The target was a DUF2528 family protein from Elizabethkingia.

Target sequence: MKKYTITWDAFYNCVFIVDESKFTEDDAKTFLEFYSWDYDEEGNLRLEALKKMAIKCFYLSQEWNVEGIMEKIDNLFECYIPIDGTRGVTLIDIDNFSFDSEDYEGEIEDYE

Starting binder sequence: SEYVTVDEAFELVDEVGKEQKKYSSEYVDRAIEIIKRFLKELLKQPPLSKEDALKFIYRMFNKTLKKIAAQN

A model of the two together, with the target as the first chain:
């Protein structure tokens, strides 16, 4: 297992645990090629793919905690994989973009 | 709802930045740059409505300015 910490602008952390036997370089490349992402083709493909997944995780964090992001990401974004560990990628922590906990009511988000 | 372009999103960031009265112009300008770079990546796929983009921009300003201030 490897721990990938995606840090955006030194402020925002998104942390994945990766089973590299399940989330292969080929899986990462397939994800990167599906979208017209600008990525370092000579770099670590898993890291590049996780950076792009983190973008949507940060977006979803405005309304959802880690568990909610896991439930939403592959339903809301075509060709995203589950990040619940079943495909070798587990989201374990993220800096939330929401105001504070009392601004979330959650119940409508659970329906979809 | 119509989707926002990157240029339109950048205009929204500038407008919300003008509303940030608690923070110095230096901190606000730095936050604007951070938020614009993130939106450029976020809006590649899938696009957002103007309403969704604006909501996200307000939340990102709140968080980003707090983090900038905490560094100083």
């Amino acid at each position: 297992m490897k721990k990938y910490t995606i840090t955006w602008d030194a402020f925002y952390n998104c942390v994945f645990i990766v089973d590299e036997s399940k989330f292969t370089e080929d899986d990462a490349k397939t994800f990167l090629e599906f979208y017209s992402w600008d990525y370092d083709e000579e770099g670590n493909l898993r890291l590049e793919a996780l950076k792009k997944m983190a973008i949507k995780c940060f977006y979803l964090s405005q309304e959802w905690n880690v568990e909610g992001i896991m439930e939403k990401i592959d339903n809301l974004f075509e060709c995203y994989i589950p990040i619940d560990g079943t495909r070798g990628v587990t989201l374990i922590d993220i800096d939330n973009f929401s105001f504070d906990s009392e601004d979330y009511e959650g119940e409508i988000e659970d329906y979809e | 709802s119509e989707y926002v372009t990157v240029d339109e999103a950048f205009e929204l960031v500038d407008e919300v930045g003008k509303e940030q009265k608690k923070y110095s112009s230096e901190y606000v300008d730095r936050a604007i740059e951070i938020i614009k770079r993130f939106l450029k990546e976020l809006l590649k796929q899938p696009p957002l409505s103007k309403e969704d983009a604006l909501k996200f921009i307000y939340r990102m300003f709140n968080k980003t300015l707090k983090k900038i201030a905490a560094q100083n």

Nothing was measured experimentally; all structures and binding effects are computational predictions.

Round 1 made the binder replacements Leu42Ile and Gln45Asn in helix 2. Leu42 had packed against target Ile55, Lys56 and Tyr59, and Gln45 against target Tyr35. By the prediction, the pair probably impaired binding, and the starting design remained the running best. Asn45 added a hydrogen bond to Tyr35, but Ile42 no longer packed against Lys56. The new bond may not have made up for the lost packing.

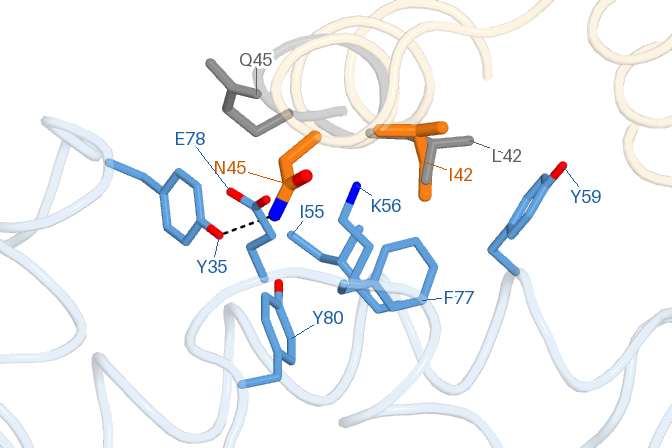
Leu42Ile and Gln45Asn near target Tyr35, Ile55, Lys56 and Tyr59, with old side chains in gray, new ones in orange and target residues in blue. Dashes in these pictures mark polar contacts in a single prediction; the discussion ignores those that don't recur across predictions.

Round 2 combined Glu41Thr in helix 2 with Lys67Arg in helix 3. Glu41 had formed a salt bridge with target Lys52 and touched Ile55. Lys67 had lain against target Phe11 and Tyr12, hydrogen-bonding to the Phe11 backbone. Applied to the running best, the pair was predicted to disfavor binding and was dropped. The variant could not be placed reliably on the target. Threonine cannot form a salt bridge, which may have mattered, but either replacement could have been responsible.

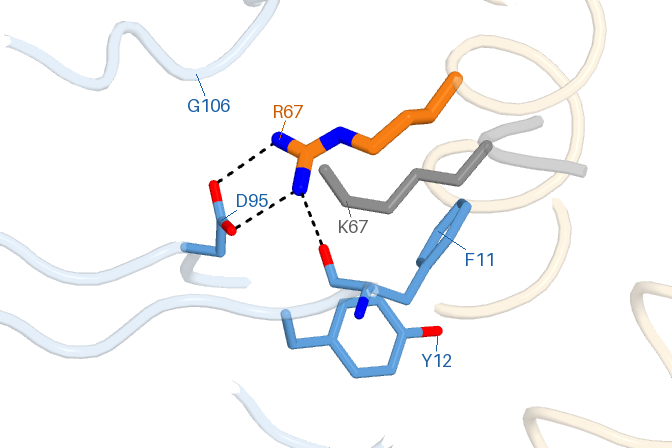
Lys67Arg beside target Phe11, Tyr12 and Asp95.

Round 3 tried Arg30Leu and Leu42Gly, both in helix 2. Arg30 had rested on target Phe11, and Leu42 on target Ile55, Lys56 and Tyr59. The variant's modelled interaction lost strength against the running best, which stayed in place. Leu30 made no lasting contact, and Gly42 only grazed Ile55. Glycine offers no side chain to bury and tends to destabilize helices, so it plausibly contributed.

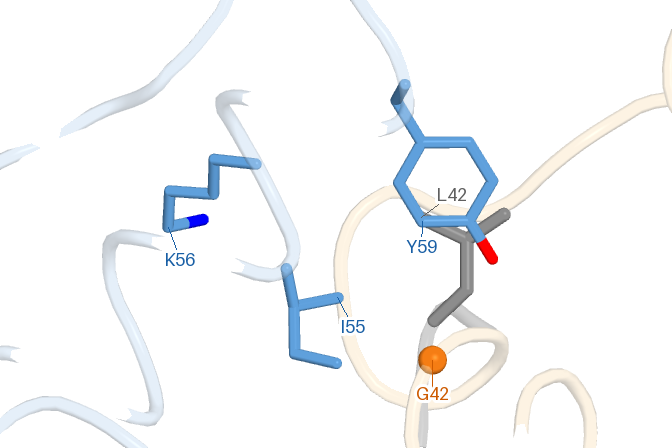
Leu42Gly beside target Ile55, Lys56 and Tyr59.

Round 4 paired Lys44His in helix 2 with Lys55Asn in helix 3. The binder's Lys44 had packed against target Trp37, and its Lys55 had formed a salt bridge with target Glu63. The variant's predicted binding roughly paralleled the running best, and neither replacement was kept. His44 stayed on Trp37 and gained a hydrogen bond to the backbone of target Tyr35, while Asn55 lost touch with the target. The gain and loss may have cancelled, or both may have been minor.

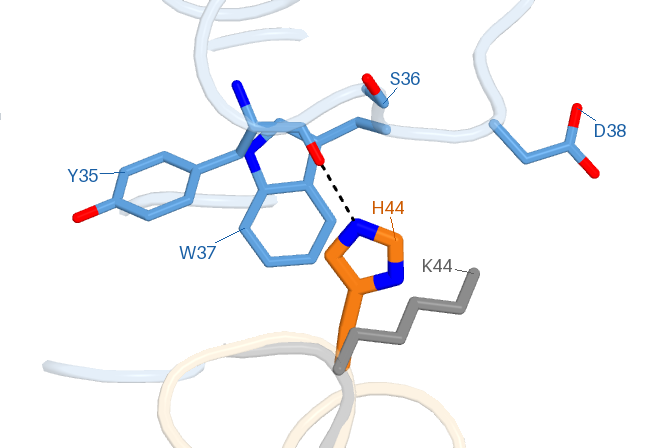
Lys44His near target Tyr35, Ser36, Trp37 and Asp38.

Round 5 introduced Pro46Gln, in the loop after helix 2, and Phe56Leu in helix 3. Pro46 had touched target Phe77, and Phe56 had sat against target Tyr59, Gln62 and Phe97. Together they tended to improve computed binding, and the variant became the running best. Leu56 kept the same partners with a smaller hydrophobic side chain. Gln46 packed against Tyr59 and hydrogen-bonded to target Lys56, while binder Gln45 gained a hydrogen bond to the backbone of target Lys52. These polar contacts may have outweighed backbone hydrogen bonds lost at binder Leu42 and Arg59, though neither replacement could be credited alone.

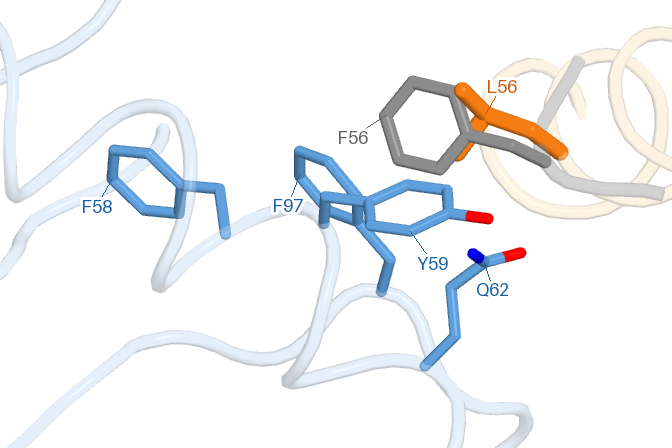
Phe56Leu among target Phe58, Tyr59, Gln62 and Phe97.

Round 6 made Phe38Leu in helix 2 and Leu56Val in helix 3. Phe38 had nestled among target Trp8, Ile55, Phe58 and Phe97, and Leu56 had touched target Tyr59, Gln62 and Phe97. Versus the running best, the variant was predicted to be much the weaker binder and was discarded. No dependable bound arrangement emerged. Shrinking two side chains that shared Phe97 may have left this hydrophobic patch underfilled.

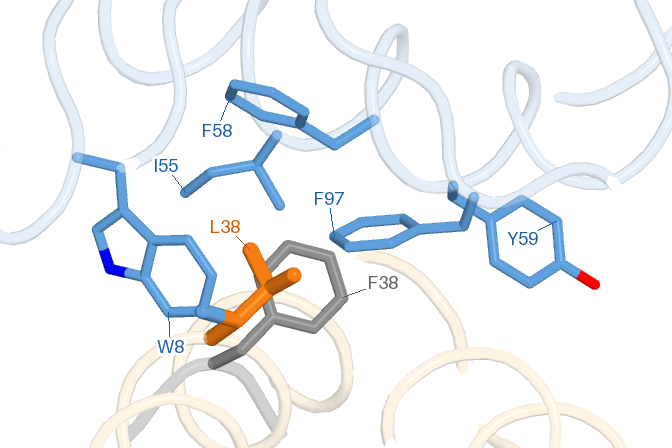
Phe38Leu among target Trp8, Ile55, Phe58 and Phe97.

Round 7 tested Lys67Asp and Ile68Leu, late in helix 3. Both old residues had packed against target Phe11, and Lys67 had also touched Tyr12 and bonded to the Phe11 backbone. In the model, the pair probably impaired binding severely, so it was not kept. Asp67 hydrogen-bonded to target Tyr12 and Ser98, and Leu68 lay against target Asp100. Neither touched Phe11, and binder Asn62, Lys63 and Thr64 also lost contacts. A short, negative aspartate seemed a poor substitute for lysine's long chain over aromatic rings.

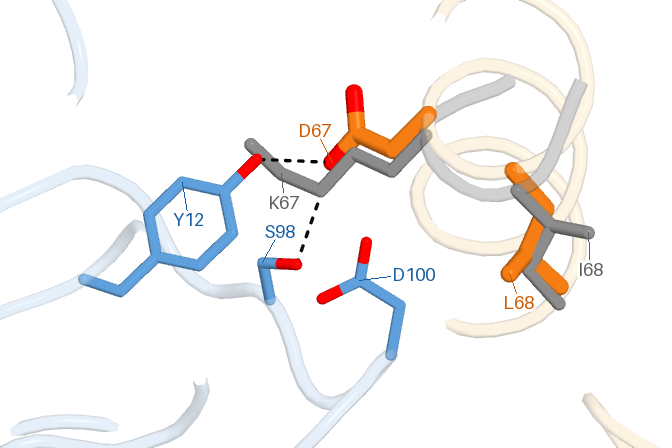
Lys67Asp and Ile68Leu near target Tyr12, Ser98 and Asp100, with the old binder laid onto the new pose.

Round 8 brought Arg59Ala and Ile68Asn into helix 3. Arg59 had hydrogen-bonded to target Gln62 and packed against it and Phe99, while Ile68 had touched target Phe11. Applied to the running best, the pair disfavored predicted binding and was set aside. Ala59 only brushed target Gln62 and Phe97. Asn68 still met Phe11, but binder Ile34 no longer did. Losing arginine's reach and putting a polar amide against an aromatic ring could both have contributed.

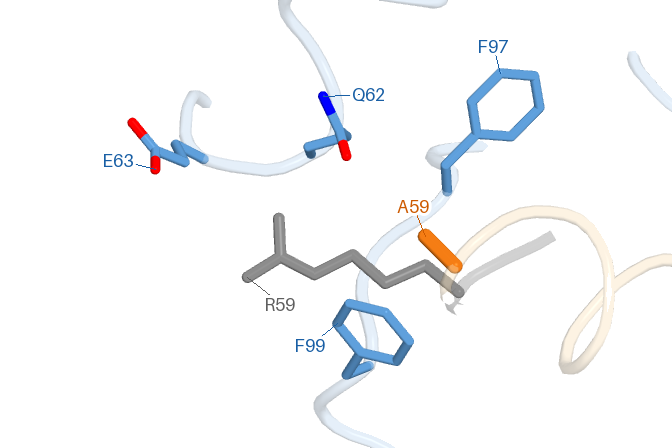
Arg59Ala near target Gln62, Glu63, Phe97 and Phe99.

Round 9 combined Phe38Leu with Leu42Phe, a helical turn away. Phe38 had contacted target Trp8, Ile55, Phe58 and Phe97, and Leu42 target Ile55 and Tyr59. The variant's computed interaction lost a great deal of strength against the running best, which was retained. Leu38 reached only Trp8 and Phe97, while Phe42 spread across Ile55, Phe58, Tyr59 and Phe97. Binder Leu56 lost its contact with Phe97. A ring at position 42 apparently could not stand in for one at 38, even though it covered much of the same surface.

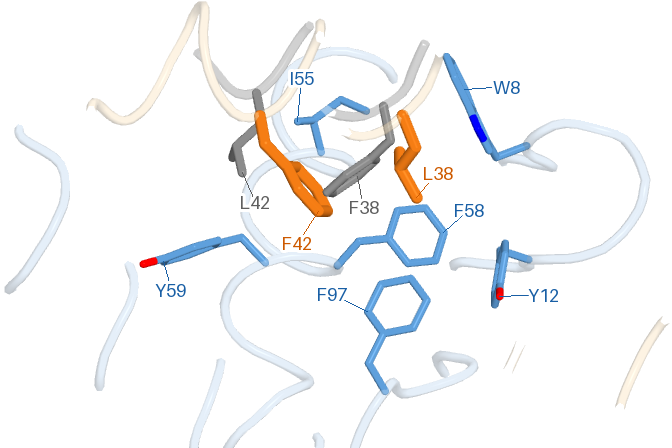
Phe38Leu and Leu42Phe among target Trp8, Ile55, Phe58, Tyr59 and Phe97.

Round 10 tried Glu41Val and Leu56Arg. Glu41 had by then been touching only target Ile55, and Leu56 had packed against target Tyr59, Gln62 and Phe97. The variant's predicted binding fell far short of the running best, and it was dropped. The binder shifted on the target. Val41 met Tyr59, and Arg56 formed a salt bridge with target Glu63 but left both aromatic partners. Binder Phe38 and Leu42 came away from Ile55. The salt bridge probably could not repay the disrupted hydrophobic packing.

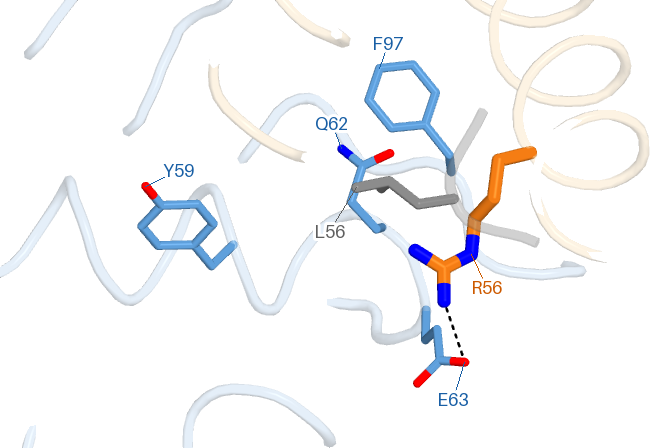
Leu56Arg near target Tyr59, Gln62, Glu63 and Phe97.

Round 11 made Glu2Pro in the binder's opening loop and Phe10Asp in helix 1. Neither old residue had made a consistent contact with the target. The pair tended to improve modelled binding and was carried into the running best. The new residues also stayed clear of the target, so contacts did not explain the gain. An effect on the binder's own fold was possible.

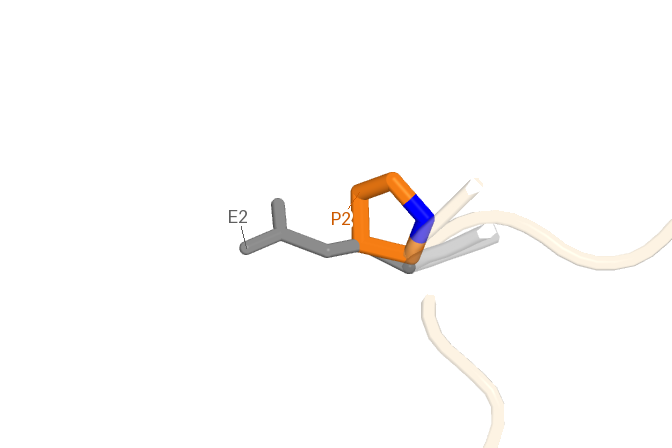
Glu2Pro, with no target residue close enough to be drawn.

Round 12 paired Ile32Arg with Leu42Val in helix 2. Ile32 had had no regular target partner, while Leu42 had touched target Ile55 and Tyr59. Versus the running best, the variant was predicted to be the stronger binder, and it took over. Arg32 remained off the interface, and Val42 kept only Tyr59. The contacts offered no reason for the gain, but they suggested that position 42 did not need to reach Ile55.

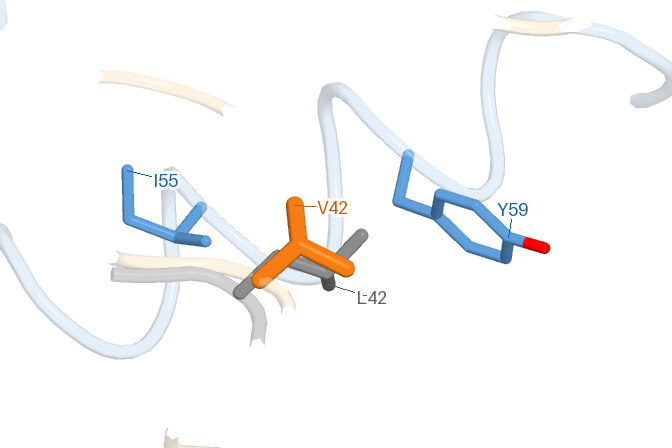
Leu42Val beside target Ile55 and Tyr59.

Round 13 introduced Phe38Asp and Val42Met. Phe38 had filled the site formed by target Trp8, Ile55, Phe58 and Phe97, and Val42 had rested on target Tyr59. The prediction was that the pair greatly impaired binding, and it was discarded. The model found no convincing placement for the variant. Burying a carboxylate among hydrophobic side chains is costly, making Asp38 the likelier cause, although Met42 was not tested alone.

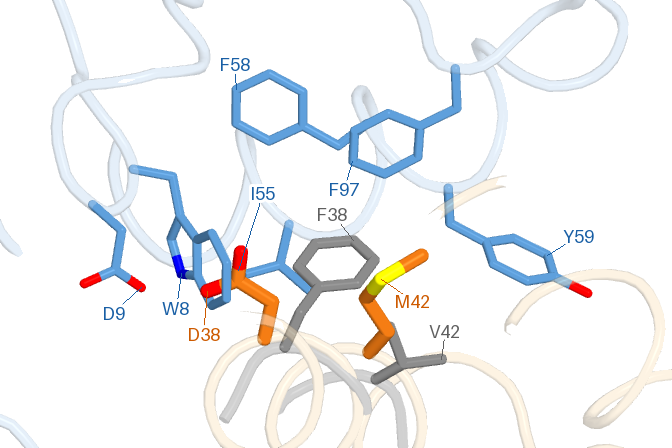
Phe38Asp and Val42Met near target Trp8, Ile55, Phe58, Tyr59 and Phe97, with the variant laid onto the earlier design's pose.

Round 14 tested Gln45Thr and Gln46Arg where helix 2 runs into the loop. Gln45 had packed against target Trp37 and Ile55 and hydrogen-bonded to target Tyr80 and the Lys52 backbone. Gln46 had bonded to target Lys56 and touched Tyr59. Applied to the running best, the pair strongly disfavored computed binding and was not adopted. Thr45 touched target Trp37, Lys56 and Phe77, and Arg46 touched Tyr59 and Phe77, but neither made a hydrogen bond to the target. Threonine was probably too short, and arginine cannot accept a side-chain hydrogen bond from lysine as glutamine can.

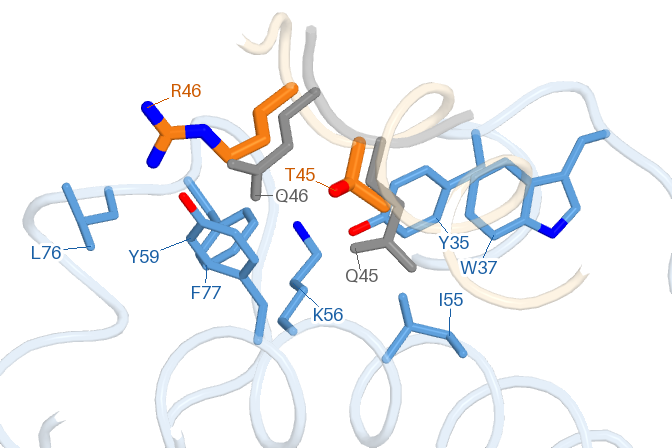
Gln45Thr and Gln46Arg near target Trp37, Lys56, Tyr59 and Phe77.

Round 15 made Ile35Leu in helix 2 and Leu56Asn in helix 3. Ile35 had stayed off the target, whereas Leu56 had contacted target Tyr59, Gln62 and Phe97. The variant's predicted interaction lost much strength against the running best, which stood. Leu35 likewise found no partner. Asn56 hydrogen-bonded to Gln62 but lost Phe97, and binder Arg59 traded its Gln62 hydrogen bond and target Phe99 packing for a salt bridge with target Glu63. As with Arg56, a polar gain seemed not to compensate for lost hydrophobic contact.

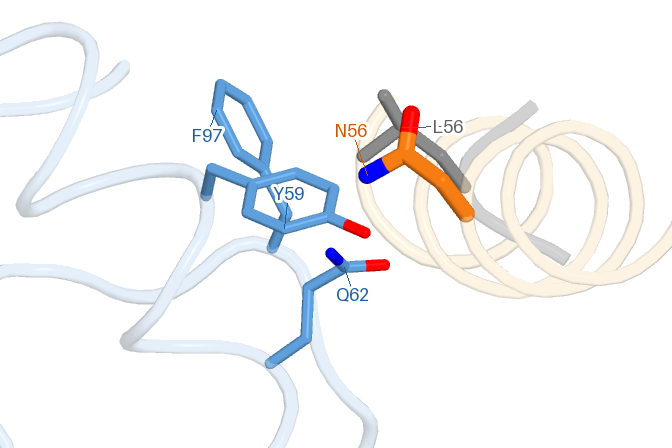
Leu56Asn beside target Tyr59, Gln62 and Phe97.

Round 16 combined Ile35Arg and Arg37Ile in helix 2. Ile35 had lacked a stable target contact, while Arg37 had lain against target Trp8 and formed a salt bridge with target Asp9. The variant's modelled binding greatly underperformed the running best, and it was dropped. Its position on the target was too uncertain to assign contacts. Isoleucine could not have paired with Asp9, and a charge at position 35 may have disturbed the binder's own packing.

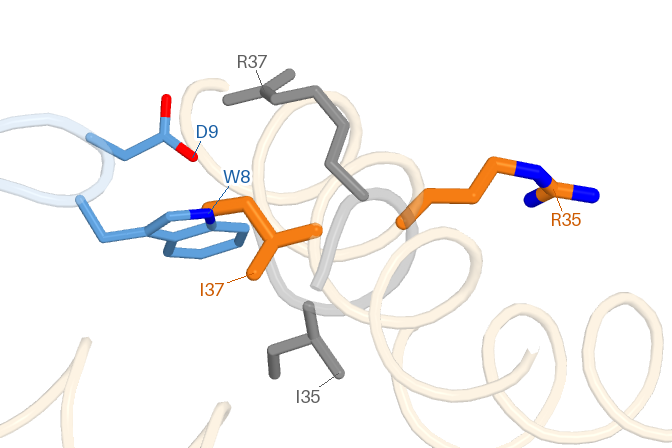
Arg37Ile and Ile35Arg with target Trp8 and Asp9, the variant laid onto the earlier design's pose.

Round 17 tried Phe38Trp in helix 2 and Gln71Val near the end of helix 3. Phe38 had touched target Trp8, Ile55, Phe58 and Phe97, and Gln71 target Phe11. The pair tended to worsen predicted binding sharply and was not kept. Val71 still met Phe11, but Trp38 lost Ile55. Binder Val42 also lost target Tyr59, and binder Leu56 lost Phe97. The larger ring may have propped its neighbors away from the target.

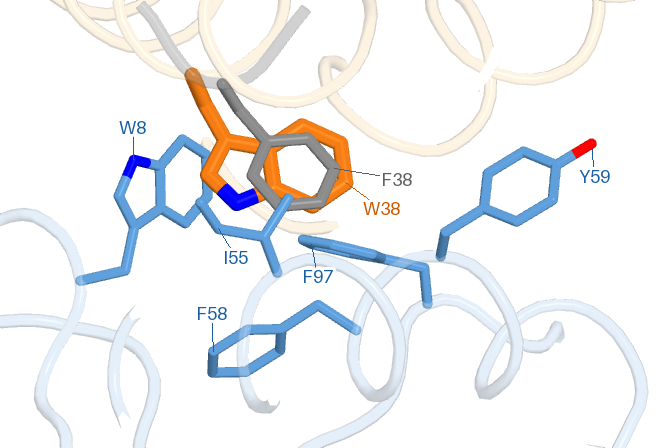
Phe38Trp among target Trp8, Ile55, Phe58, Tyr59 and Phe97.

The best design overall came from round 12 and carried Glu2Pro, Phe10Asp, Ile32Arg, Leu42Val, Pro46Gln and Phe56Leu. It was predicted to bind far better than the starting design, with a confidently modelled interface.

Final binder sequence: SPYVTVDEADELVDEVGKEQKKYSSEYVDRAREIIKRFLKEVLKQQPLSKEDALKLIYRMFNKTLKKIAAQN

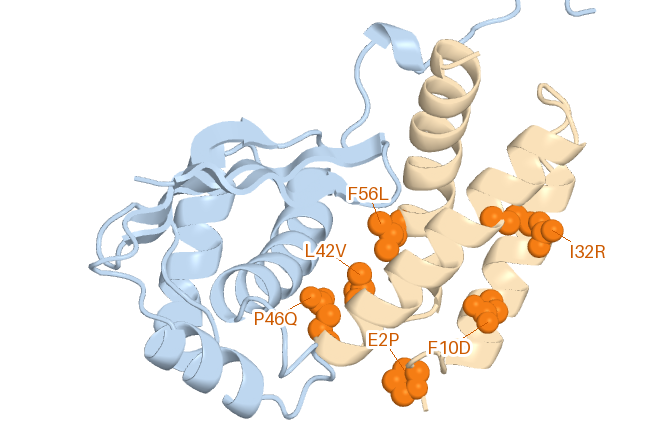
The whole final complex, with the target in pale blue, the binder in pale orange and side chains that differ from the start as orange spheres.

Because replacements always came in pairs, the preferences at single positions remained inferences. The predictions favored a hydrophobic center, with binder Phe38 among target Trp8, Ile55, Phe58 and Phe97, binder Leu56 against target Tyr59 and Phe97, and a modest side chain such as valine at position 42. Around it, they favored long side chains that both packed and made polar contacts: binder Arg37 at target Trp8 and Asp9, Gln45 and Gln46 at target Lys52, Lys56 and Tyr80, Arg59 at target Gln62 and Phe99, and Lys67 at target Phe11 and Tyr12, with binder Ile68 also covering Phe11. They weighed against smaller, larger or charged residues at binder position 38, polar ones at 56, glycine at 42 and aspartate at 67, and against giving up central hydrophobic packing for an extra hydrogen bond or salt bridge.